The target is a toxin from Rheinheimera, and the sequence shown may be only one domain of it.

Target sequence: MLTLQLSEQSKEDLTVIADFTLAEFGEYQAYIYYQQLLKMFDLLCTQPLLGKDCSDIRTGVRRIVHRSHCIYYRVKGDTLLILRILSRWQDPLAKLR

The binder is an antibody Fv, with heavy chain H: and light chain L:.

Starting design: VH: EVQLQESGPSLVKPSQTLSLTCSVTGDSVSSDYWSWIRKFPGNKLEYMGYINEDGKTYYHPSLKSRISITRDTSKNQYYLQLNSVTTEDTATYYCASLGLTVWGAGTTVTVSS VL: DIVLTQSPATLSVTPGDSVSLSCRASQSVIFVLHWYQQKSHESPRLLIKYTFLRMSGIPSRFSGSGSGTDFTLSINSVETEDFGMYFCQQGLRLPYTFGGGTKLEIK

Modelled complex:
Amino acid sequence: MLTLQLSEQSKEDLTVIADFTLAEFGEYQAYIYYQQLLKMFDLLCTQPLLGKDCSDIRTGVRRIVHRSHCIYYRVKGDTLLILRILSRWQDPLAKLR
Amino acid sequence: EVQLQESGPSLVKPSQTLSLTCSVTGDSVSSDYWSWIRKFPGNKLEYMGYINEDGKTYYHPSLKSRISITRDTSKNQYYLQLNSVTTEDTATYYCASLGLTVWGAGTTVTVSS
Amino acid sequence: DIVLTQSPATLSVTPGDSVSLSCRASQSVIFVLHWYQQKSHESPRLLIKYTFLRMSGIPSRFSGSGSGTDFTLSINSVETEDFGMYFCQQGLRLPYTFGGGTKLEIK
Repeated sequence: MLTLQLSEQSKEDLTVIADFTLAEFGEYQAYIYYQQLLKMFDLLCTQPLLGKDCSDIRTGVRRIVHRSHCIYYRVKGDTLLILRILSRWQDPLAKLR
Repeated sequence: EVQLQESGPSLVKPSQTLSLTCSVTGDSVSSDYWSWIRKFPGNKLEYMGYINEDGKTYYHPSLKSRISITRDTSKNQYYLQLNSVTTEDTATYYCASLGLTVWGAGTTVTVSS
Repeated sequence: DIVLTQSPATLSVTPGDSVSLSCRASQSVIFVLHWYQQKSHESPRLLIKYTFLRMSGIPSRFSGSGSGTDFTLSINSVETEDFGMYFCQQGLRLPYTFGGGTKLEIK
């Protein structure tokens, strides 16, 4: 079972998502979204191959859709590293450089 | 299994430079973020900074003028250097892995005349 | 810097009691809040990562809850090996910061 880690960029992504979700949907829905996001991360720690291989973007990167966002991640040793949490409408090449 | 061990002097005089070594086993020092944390008397913990896999560093703003974190990939070690120490730098110093998941045993450094 | 305030400073209990330790952040850390145990003469031990995720080997009597600015570490039926210091740490914004700790001691 891998250990979850957010990259510094994914922490910035999370802050933007949190601000938007709270403003548009209120505290309760924001809390539900955080819980669902953490459950997805925990699932990836046990099943890291669930996401689609995105080696065409960057070697070792995988992606999985979660609601309105794409979670980009990779395995690094015993760590599941969350690289980015991007809107489904954002260009991953520009953000993963 | 990743293991970390601090080494260095237990006593340093004021105005001198504190130099500590963290020896890493079970992982490469160039493959992760490696941190320094210290615990003051009275149980206050302070995150000092890190060196990442690309060799880029982050330093706590209050320490930025005095701190340096470096590494040596051939020895699989990374280092803390803290210049111009005072008695307020007396603490137990820890090295730690990414996300502070694995910690070294800690080394107590006293700054005293 | 994000200030983490832990309460109570000391919590005196008998083995078998259930306890809750509080950590309050000066601004939202969303869910990026971690809990550590430190016993005398030992390094800190990560118990719970990201508010809820219990680390491998940590007994199920430990659980975390909260979000935003208010977080709780719960210990259900305290055992003798649980006595020591407990620290919270936020990992959302650099510099990462720690709470002042709660000492869990035998009554």

Residues with an H: or L: prefix belong to the binder, and those without one belong to the target. Numbers simply count along each chain. The structures are computed, and so is every effect on binding, judged from how a structure prediction model rates the interface; nothing here is measured.

In the starting model, the heavy chain sits near K76. H:D32 and H:E53 form salt bridges with it, the backbone of H:S31 hydrogen-bonds to it, and H:L98 packs on Q5. The light chain covers more ground. L:I30 and L:F31 lie on a greasy helical surface around L14, Y34 and L38. L:Y50, L:L53 and L:K49 line the strand at L4, Q5 and L6, while L:G91 and L:Y96 reach K11, and L:Y96 also reaches E8.

Each mutant below starts from the working design. If binding is predicted to improve, all its changes are kept; otherwise all are dropped.

### 1. H:S30 and H:T101

What happens with H:S30→A + H:T101→D? H:S30 has no steady contact with the target, and H:T101 only grazes T3.

Prediction: the mutant is predicted to boost binding, so both changes are kept. A30 still has no steady contact and D101 still only grazes T3, so the contacts do not explain the gain.

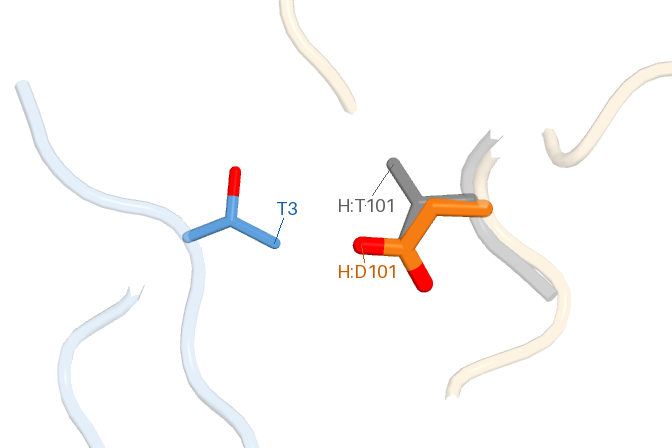
H:T101→D beside T3, with the old side chain gray, the new one orange and the target blue. Each close-up shows one of several predicted models, with close polar atoms joined by dashes; a bond that most other predictions lack is treated as absent in the text.

### 2. L:G91 and L:L92

Now try L:G91→V + L:L92→Q. The backbone of L:G91 hydrogen-bonds to K11, and L:L92 lightly touches K11 and T15. How does binding respond?

Prediction: computed binding goes down sharply. V91 keeps the backbone bond, and the Q92 side chain even gains hydrogen bonds to T15 and to the backbone of K11. Extra bonds evidently do not guarantee a better interface; the added bulk at 91 may be one cost.

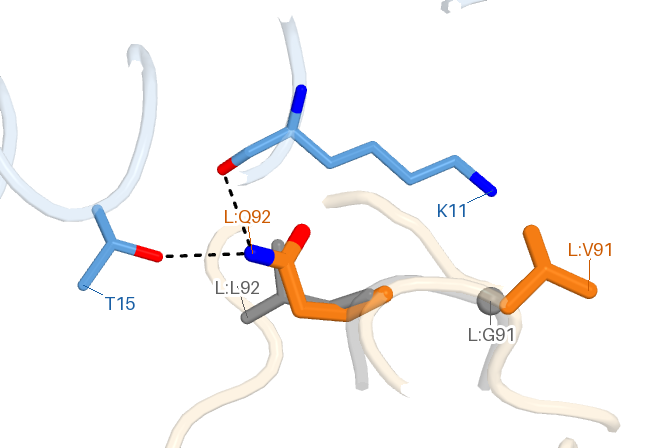
L:G91→V and L:L92→Q beside K11 and T15.

### 3. L:Y50 and L:L92

L:Y50 packs on L4, Q5 and L6, and its side chain hydrogen-bonds to the backbone of L6. L:L92 grazes K11 and T15. What does L:Y50→I + L:L92→I do?

Prediction: the mutant is predicted to diminish binding severely. The model no longer places the binder reliably, so no new contacts can be read. Isoleucine at 50 stays greasy but lacks tyrosine's ring and hydroxyl, which probably hurts.

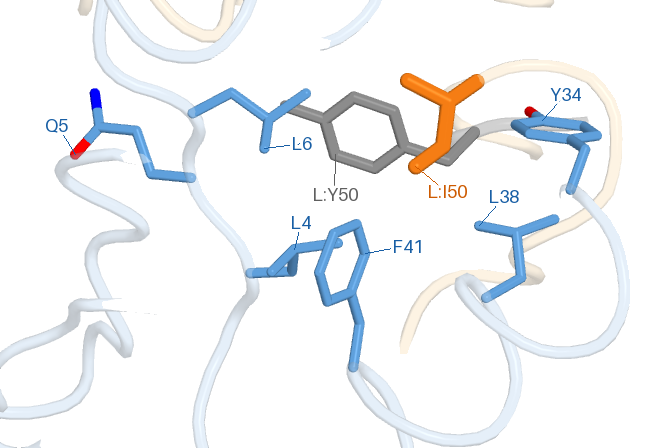
L:Y50→I with L4, Q5, L6, Y34, L38 and F41.

### 4. H:S31 and L:Y50

Does H:S31→V + L:Y50→R help or harm? H:S31 bonds to K76 through its backbone, and L:Y50 has the strand contacts described above.

Prediction: a large drop in computed binding, again without a dependable placement. Arginine is long and charged where an aromatic ring had packed, a likely problem, though the pair cannot be separated.

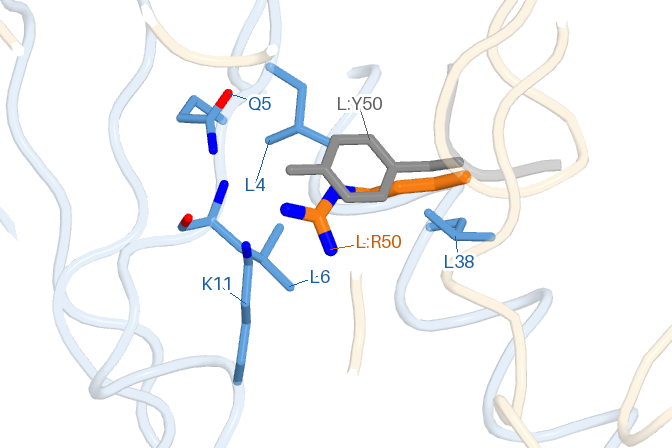
L:Y50→R, laid onto the earlier pose, with L4, Q5, L6, K11 and L38.

### 5. L:L53 and L:M55

L:L53 packs on L4 and D42, while L:M55 brushes T3. What follows from L:L53→W + L:M55→N?

Prediction: binding is predicted to fall steeply, and the modelled complex becomes too uncertain to interpret. Tryptophan is much larger than leucine and may not fit at 53, but asparagine at 55 could share the blame.

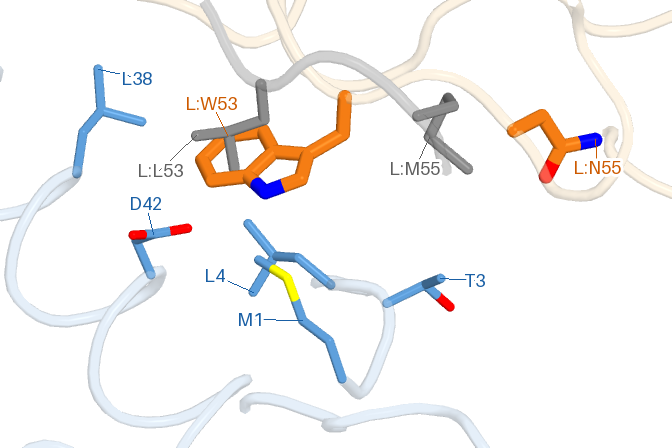
L:L53→W and L:M55→N with M1, T3, L4, L38 and D42.

### 6. H:D32, L:F31 and L:L92

Consider H:D32→S + L:F31→A + L:L92→Y. H:D32 forms a salt bridge with K76, L:F31 packs on L14, Y34, L37 and L38, and L:L92 grazes K11 and T15. Where does binding go?

Prediction: far down, with no trustworthy arrangement left. Serine cannot supply the negative charge that pairs with K76, and alanine removes the aromatic ring from the greasy patch. Either loss could matter; the trial does not say which dominates.

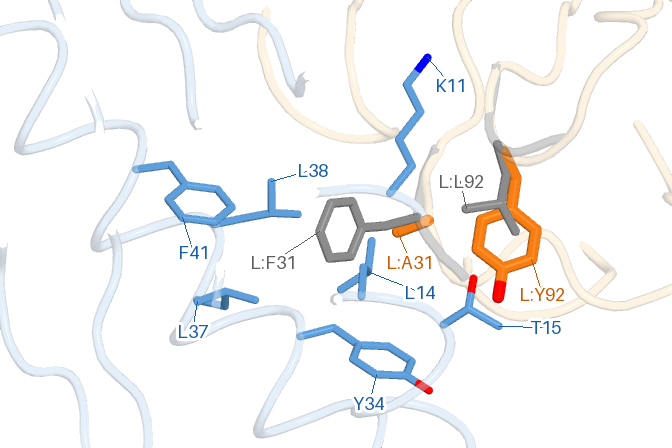
L:F31→A and L:L92→Y, laid onto the earlier pose, with K11, L14, T15, Y34, L37, L38 and F41.

### 7. L:L53, L:M55 and L:R93

How does the working design take L:L53→S + L:M55→L + L:R93→E? L:L53 packs on L4 and D42, L:M55 brushes T3, and L:R93 brushes T15.

Prediction: computed binding goes down by a wide margin, and the contacts cannot be resolved. Serine is small and polar where leucine had packed on L4, a plausible part of the loss.

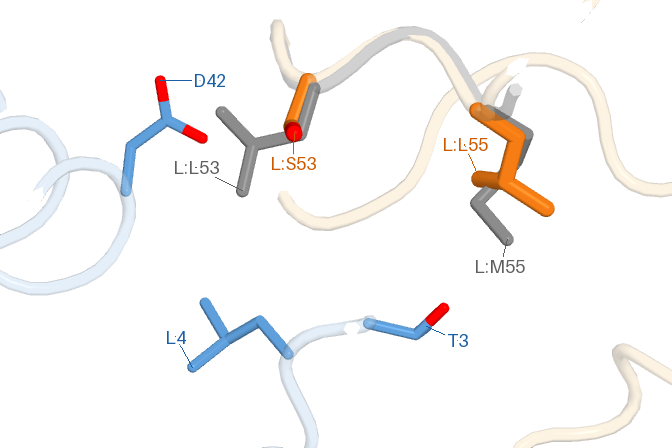
L:L53→S and L:M55→L, laid onto the earlier pose, with T3, L4 and D42.

### 8. H:K56, H:L98 and L:V32

Next comes H:K56→S + H:L98→Y + L:V32→D. H:K56 has no steady contact, H:L98 lightly touches Q5, and L:V32 lightly touches L14. What is the effect?

Prediction: this mutant is predicted to boost binding, and all three changes join the working design. Y98 packs on Q5, and its side chain hydrogen-bonds to E8 and to the backbone of L6 and E8. S56 stays out of steady contact, and D32 on the light chain only grazes K11. Elsewhere, L:Y50 gains a bond to Q5 and packing on L38, L:M55 packs on T3, and L:F52 loses Q35. Tyrosine's mix of ring and hydroxyl probably helps at H:98, but the trial does not isolate it.

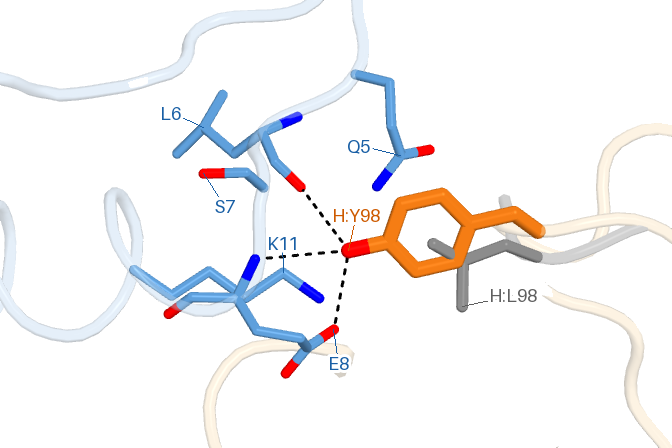
H:L98→Y with Q5, L6, S7, E8 and K11.

### 9. L:F31 and L:F52

L:F31 packs on L14, Y34, L38 and F41; L:F52 packs on L38. What does one hydroxyl on each ring do, in L:F31→Y + L:F52→Y?

Prediction: binding is predicted to diminish greatly. Y31 keeps Y34 and L38 but loses L14 and F41, while Y52 still packs on L38. A polar hydroxyl probably sits poorly in the greasy patch around L:31.

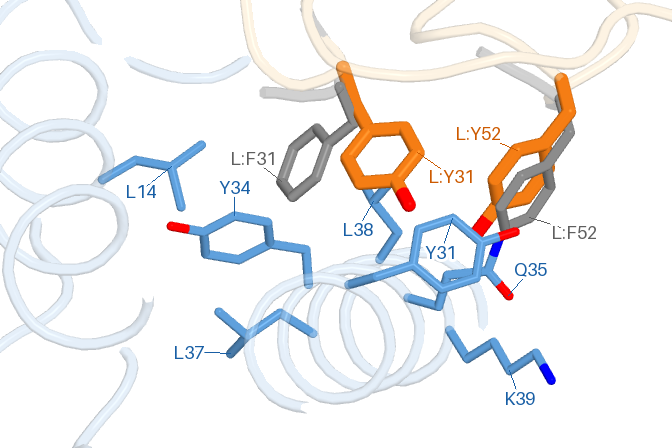
L:F31→Y and L:F52→Y with L14, Y31, Y34, Q35, L37, L38 and K39.

### 10. H:Y50 and H:Y98

Would positive charge suit the heavy chain here? The mutant is H:Y50→R + H:Y98→R. H:Y50 grazes E8, and H:Y98 packs on Q5 and bonds to E8 and the backbone of L6 and E8.

Prediction: computed binding goes down, though less drastically than in most losing mutants so far. R50 gains packing and a salt bridge with E8. R98 keeps Q5 but loses its hydrogen bonds and brings like charge close to K76, which likely offsets that gain. L:L92 also stops packing on K11.

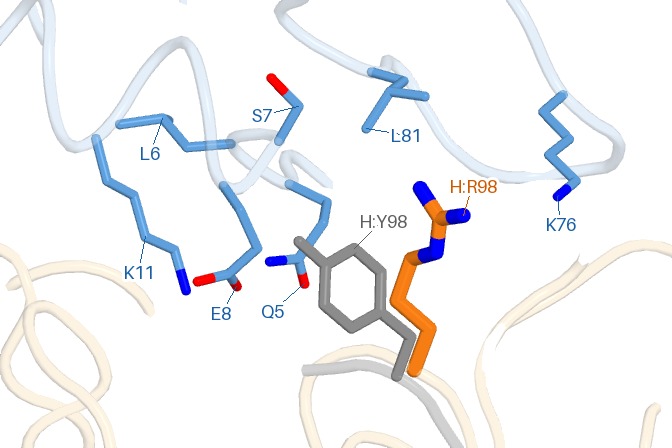
H:Y98→R with Q5, L6, S7, E8, K11, K76 and L81.

### 11. L:I30, L:L92 and L:R93

What becomes of L:I30→Y + L:L92→D + L:R93→T? L:I30 packs on L14, A18 and Y34, L:L92 packs on K11, and L:R93 grazes T15.

Prediction: a heavy loss of computed binding, with no settled pose. Tyrosine at 30 is bulkier than isoleucine and may crowd the helix, but three changes at once leave the cause open.

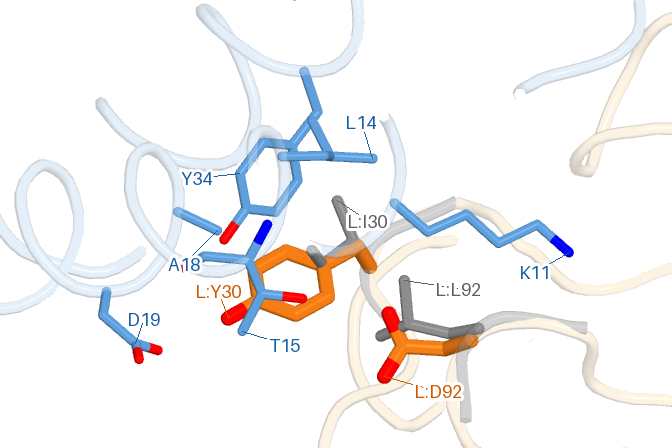
L:I30→Y and L:L92→D, laid onto the earlier pose, with K11, L14, T15, A18, D19 and Y34.

### 12. L:Y50 and L:G91

L:Y50 now packs on L4, Q5, L6 and L38 and bonds to Q5 and the backbone of L6. L:G91 holds K11 through its backbone. How does L:Y50→A + L:G91→K fare?

Prediction: it is predicted to diminish binding severely, and the model cannot position the binder with confidence. Alanine drops both ring and hydroxyl, while lysine puts positive charge near K11; both are plausible costs.

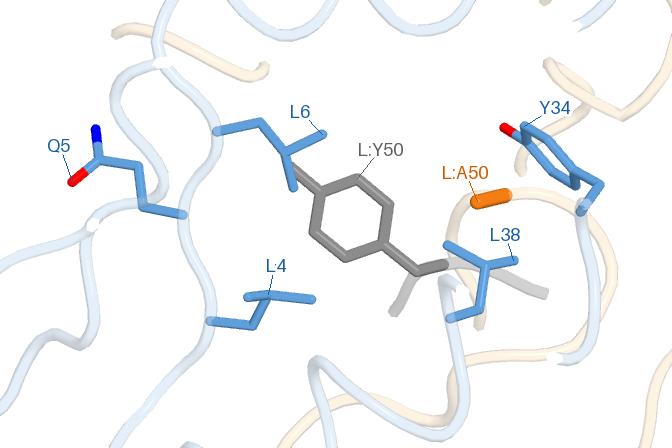
L:Y50→A with L4, Q5, L6, Y34 and L38.

### 13. H:E53 and L:F31

Try H:E53→V + L:F31→M. H:E53 forms a salt bridge with K76, and L:F31 packs on L14, Y34, L38 and F41. Can greasy replacements serve?

Prediction: computed binding drops a long way. V53 has no steady contact. M31 packs on Y34, Q35 and L38, but not on L14 or F41. H:D32 gains packing on K76, while L:L92 loses K11. The missing charge and the missing ring are both likely contributors.

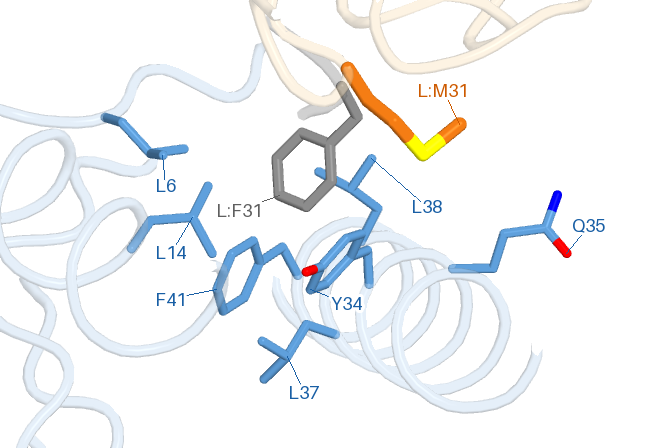
L:F31→M with L6, L14, Y34, Q35, L37, L38 and F41.

### 14. L:I30 and L:L53

With D42 near L:L53, what does L:I30→V + L:L53→R bring? L:I30 packs on L14, A18 and Y34; L:L53 packs on L4 and D42.

Prediction: binding is predicted to go down strongly, even though R53 forms a salt bridge with D42, bonds to the backbone of L2, and packs on L4 and C45. V30 keeps L14 and Y34 but not A18. L:F52 gains Q35, and L:Y50 loses L38. The new contacts do not explain the drop; placing a charge in a partly greasy spot may be costly.

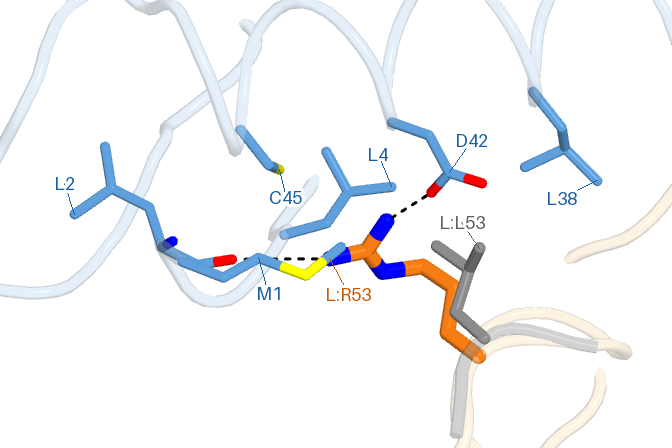
L:L53→R with M1, L2, L4, L38, D42 and C45.

### 15. L:I30 and L:F52

The same change at 30 returns with a different partner: L:I30→V + L:F52→T. L:I30 packs on L14, A18 and Y34, and L:F52 packs on L38. What now?

Prediction: computed binding goes up, and both changes are kept. V30 holds L14 and Y34 without A18, T52 only grazes L38, and L:Y50 again loses L38. Contacts shrink, so they do not explain the gain. The result does make L:L53→R the likelier culprit in the previous mutant, without proving it.

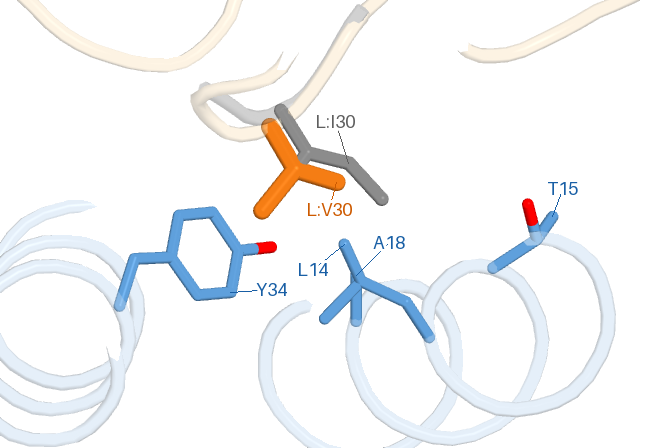
L:I30→V with L14, T15, A18 and Y34.

### 16. L:F31, L:L92 and L:Y96

L:F31 packs on L14, Y34, L37, L38 and F41, L:L92 packs on K11, and L:Y96 hydrogen-bonds to E8 and K11. What does L:F31→Y + L:L92→H + L:Y96→Q do?

Prediction: a severe fall in binding, with no reliable pose to examine. Tyrosine again adds polarity at 31, a probable burden, but the other two changes may contribute.

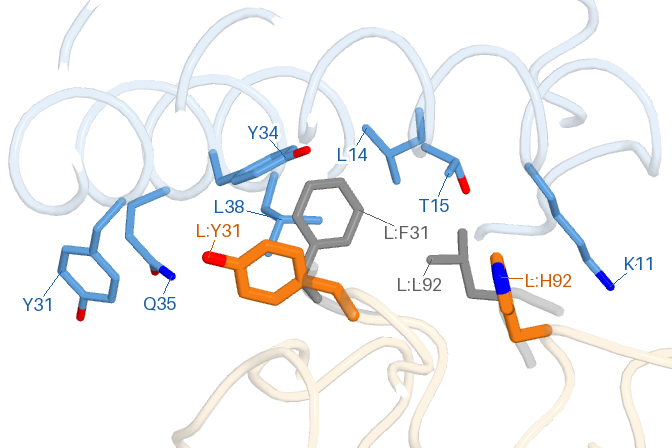
L:F31→Y and L:L92→H with K11, L14, T15, Y31, Y34, Q35 and L38.

### 17. L:T52, L:G91 and L:L92

Does more greasy surface help, as in L:T52→I + L:G91→Y + L:L92→I? L:T52 grazes L38, L:G91 bonds to K11 through its backbone, and L:L92 packs on K11.

Prediction: computed binding goes down, by a moderate step. I52 packs on L38, Y91 keeps the backbone bond, I92 packs on K11, L14 and T15, and L:R93 gains a salt bridge with D19. Added contacts do not explain a loss; bulk at 91 may again be a cost.

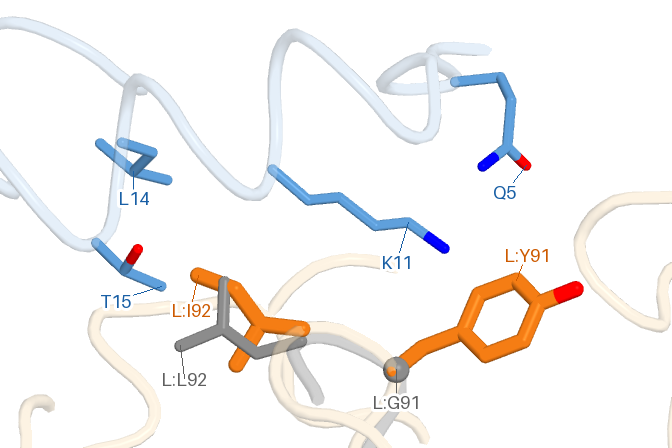
L:G91→Y and L:L92→I with Q5, K11, L14 and T15.

### The overall best

The best design is the working design from mutant 15. It carries H:S30→A, H:T101→D, H:K56→S, H:L98→Y, L:I30→V, L:V32→D and L:F52→T, and is predicted to bind far better than the start.

Final design: VH: EVQLQESGPSLVKPSQTLSLTCSVTGDSVASDYWSWIRKFPGNKLEYMGYINEDGSTYYHPSLKSRISITRDTSKNQYYLQLNSVTTEDTATYYCASYGLDVWGAGTTVTVSS VL: DIVLTQSPATLSVTPGDSVSLSCRASQSVVFDLHWYQQKSHESPRLLIKYTTLRMSGIPSRFSGSGSGTDFTLSINSVETEDFGMYFCQQGLRLPYTFGGGTKLEIK

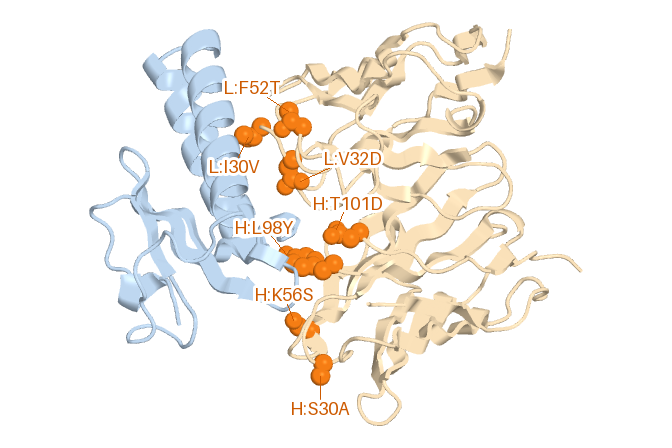
The whole final complex, with the target pale blue, the binder pale orange and the changed side chains as orange spheres.

### What this target wants from a binder

The predictions favor an aromatic, hydroxyl-free side chain at L:31, facing L14, Y34, L37, L38 and F41: alanine, methionine and tyrosine all appear in losing mutants. At L:50 they favor tyrosine, whose ring packs along L4 to L6 while its hydroxyl can hydrogen-bond; isoleucine, arginine and alanine all fail there. At L:53 they favor a mid-sized greasy residue over tryptophan, serine or arginine.

Around K76, negative charge at H:32 and H:53 looks worth keeping. At H:98, tyrosine suits Q5, L6 and E8 better than arginine appears to. L:91 is best left as glycine and L:92 as leucine, since every replacement tried lost. L:30 accepts valine, and L:52 does well with threonine.

Most of these lessons keep some doubt, because every mutant combined changes. What to avoid is clearer in outline: polar or charged groups in the greasy patch, extra bulk at L:91, and trusting a new bond or salt bridge to pay for a disturbed core.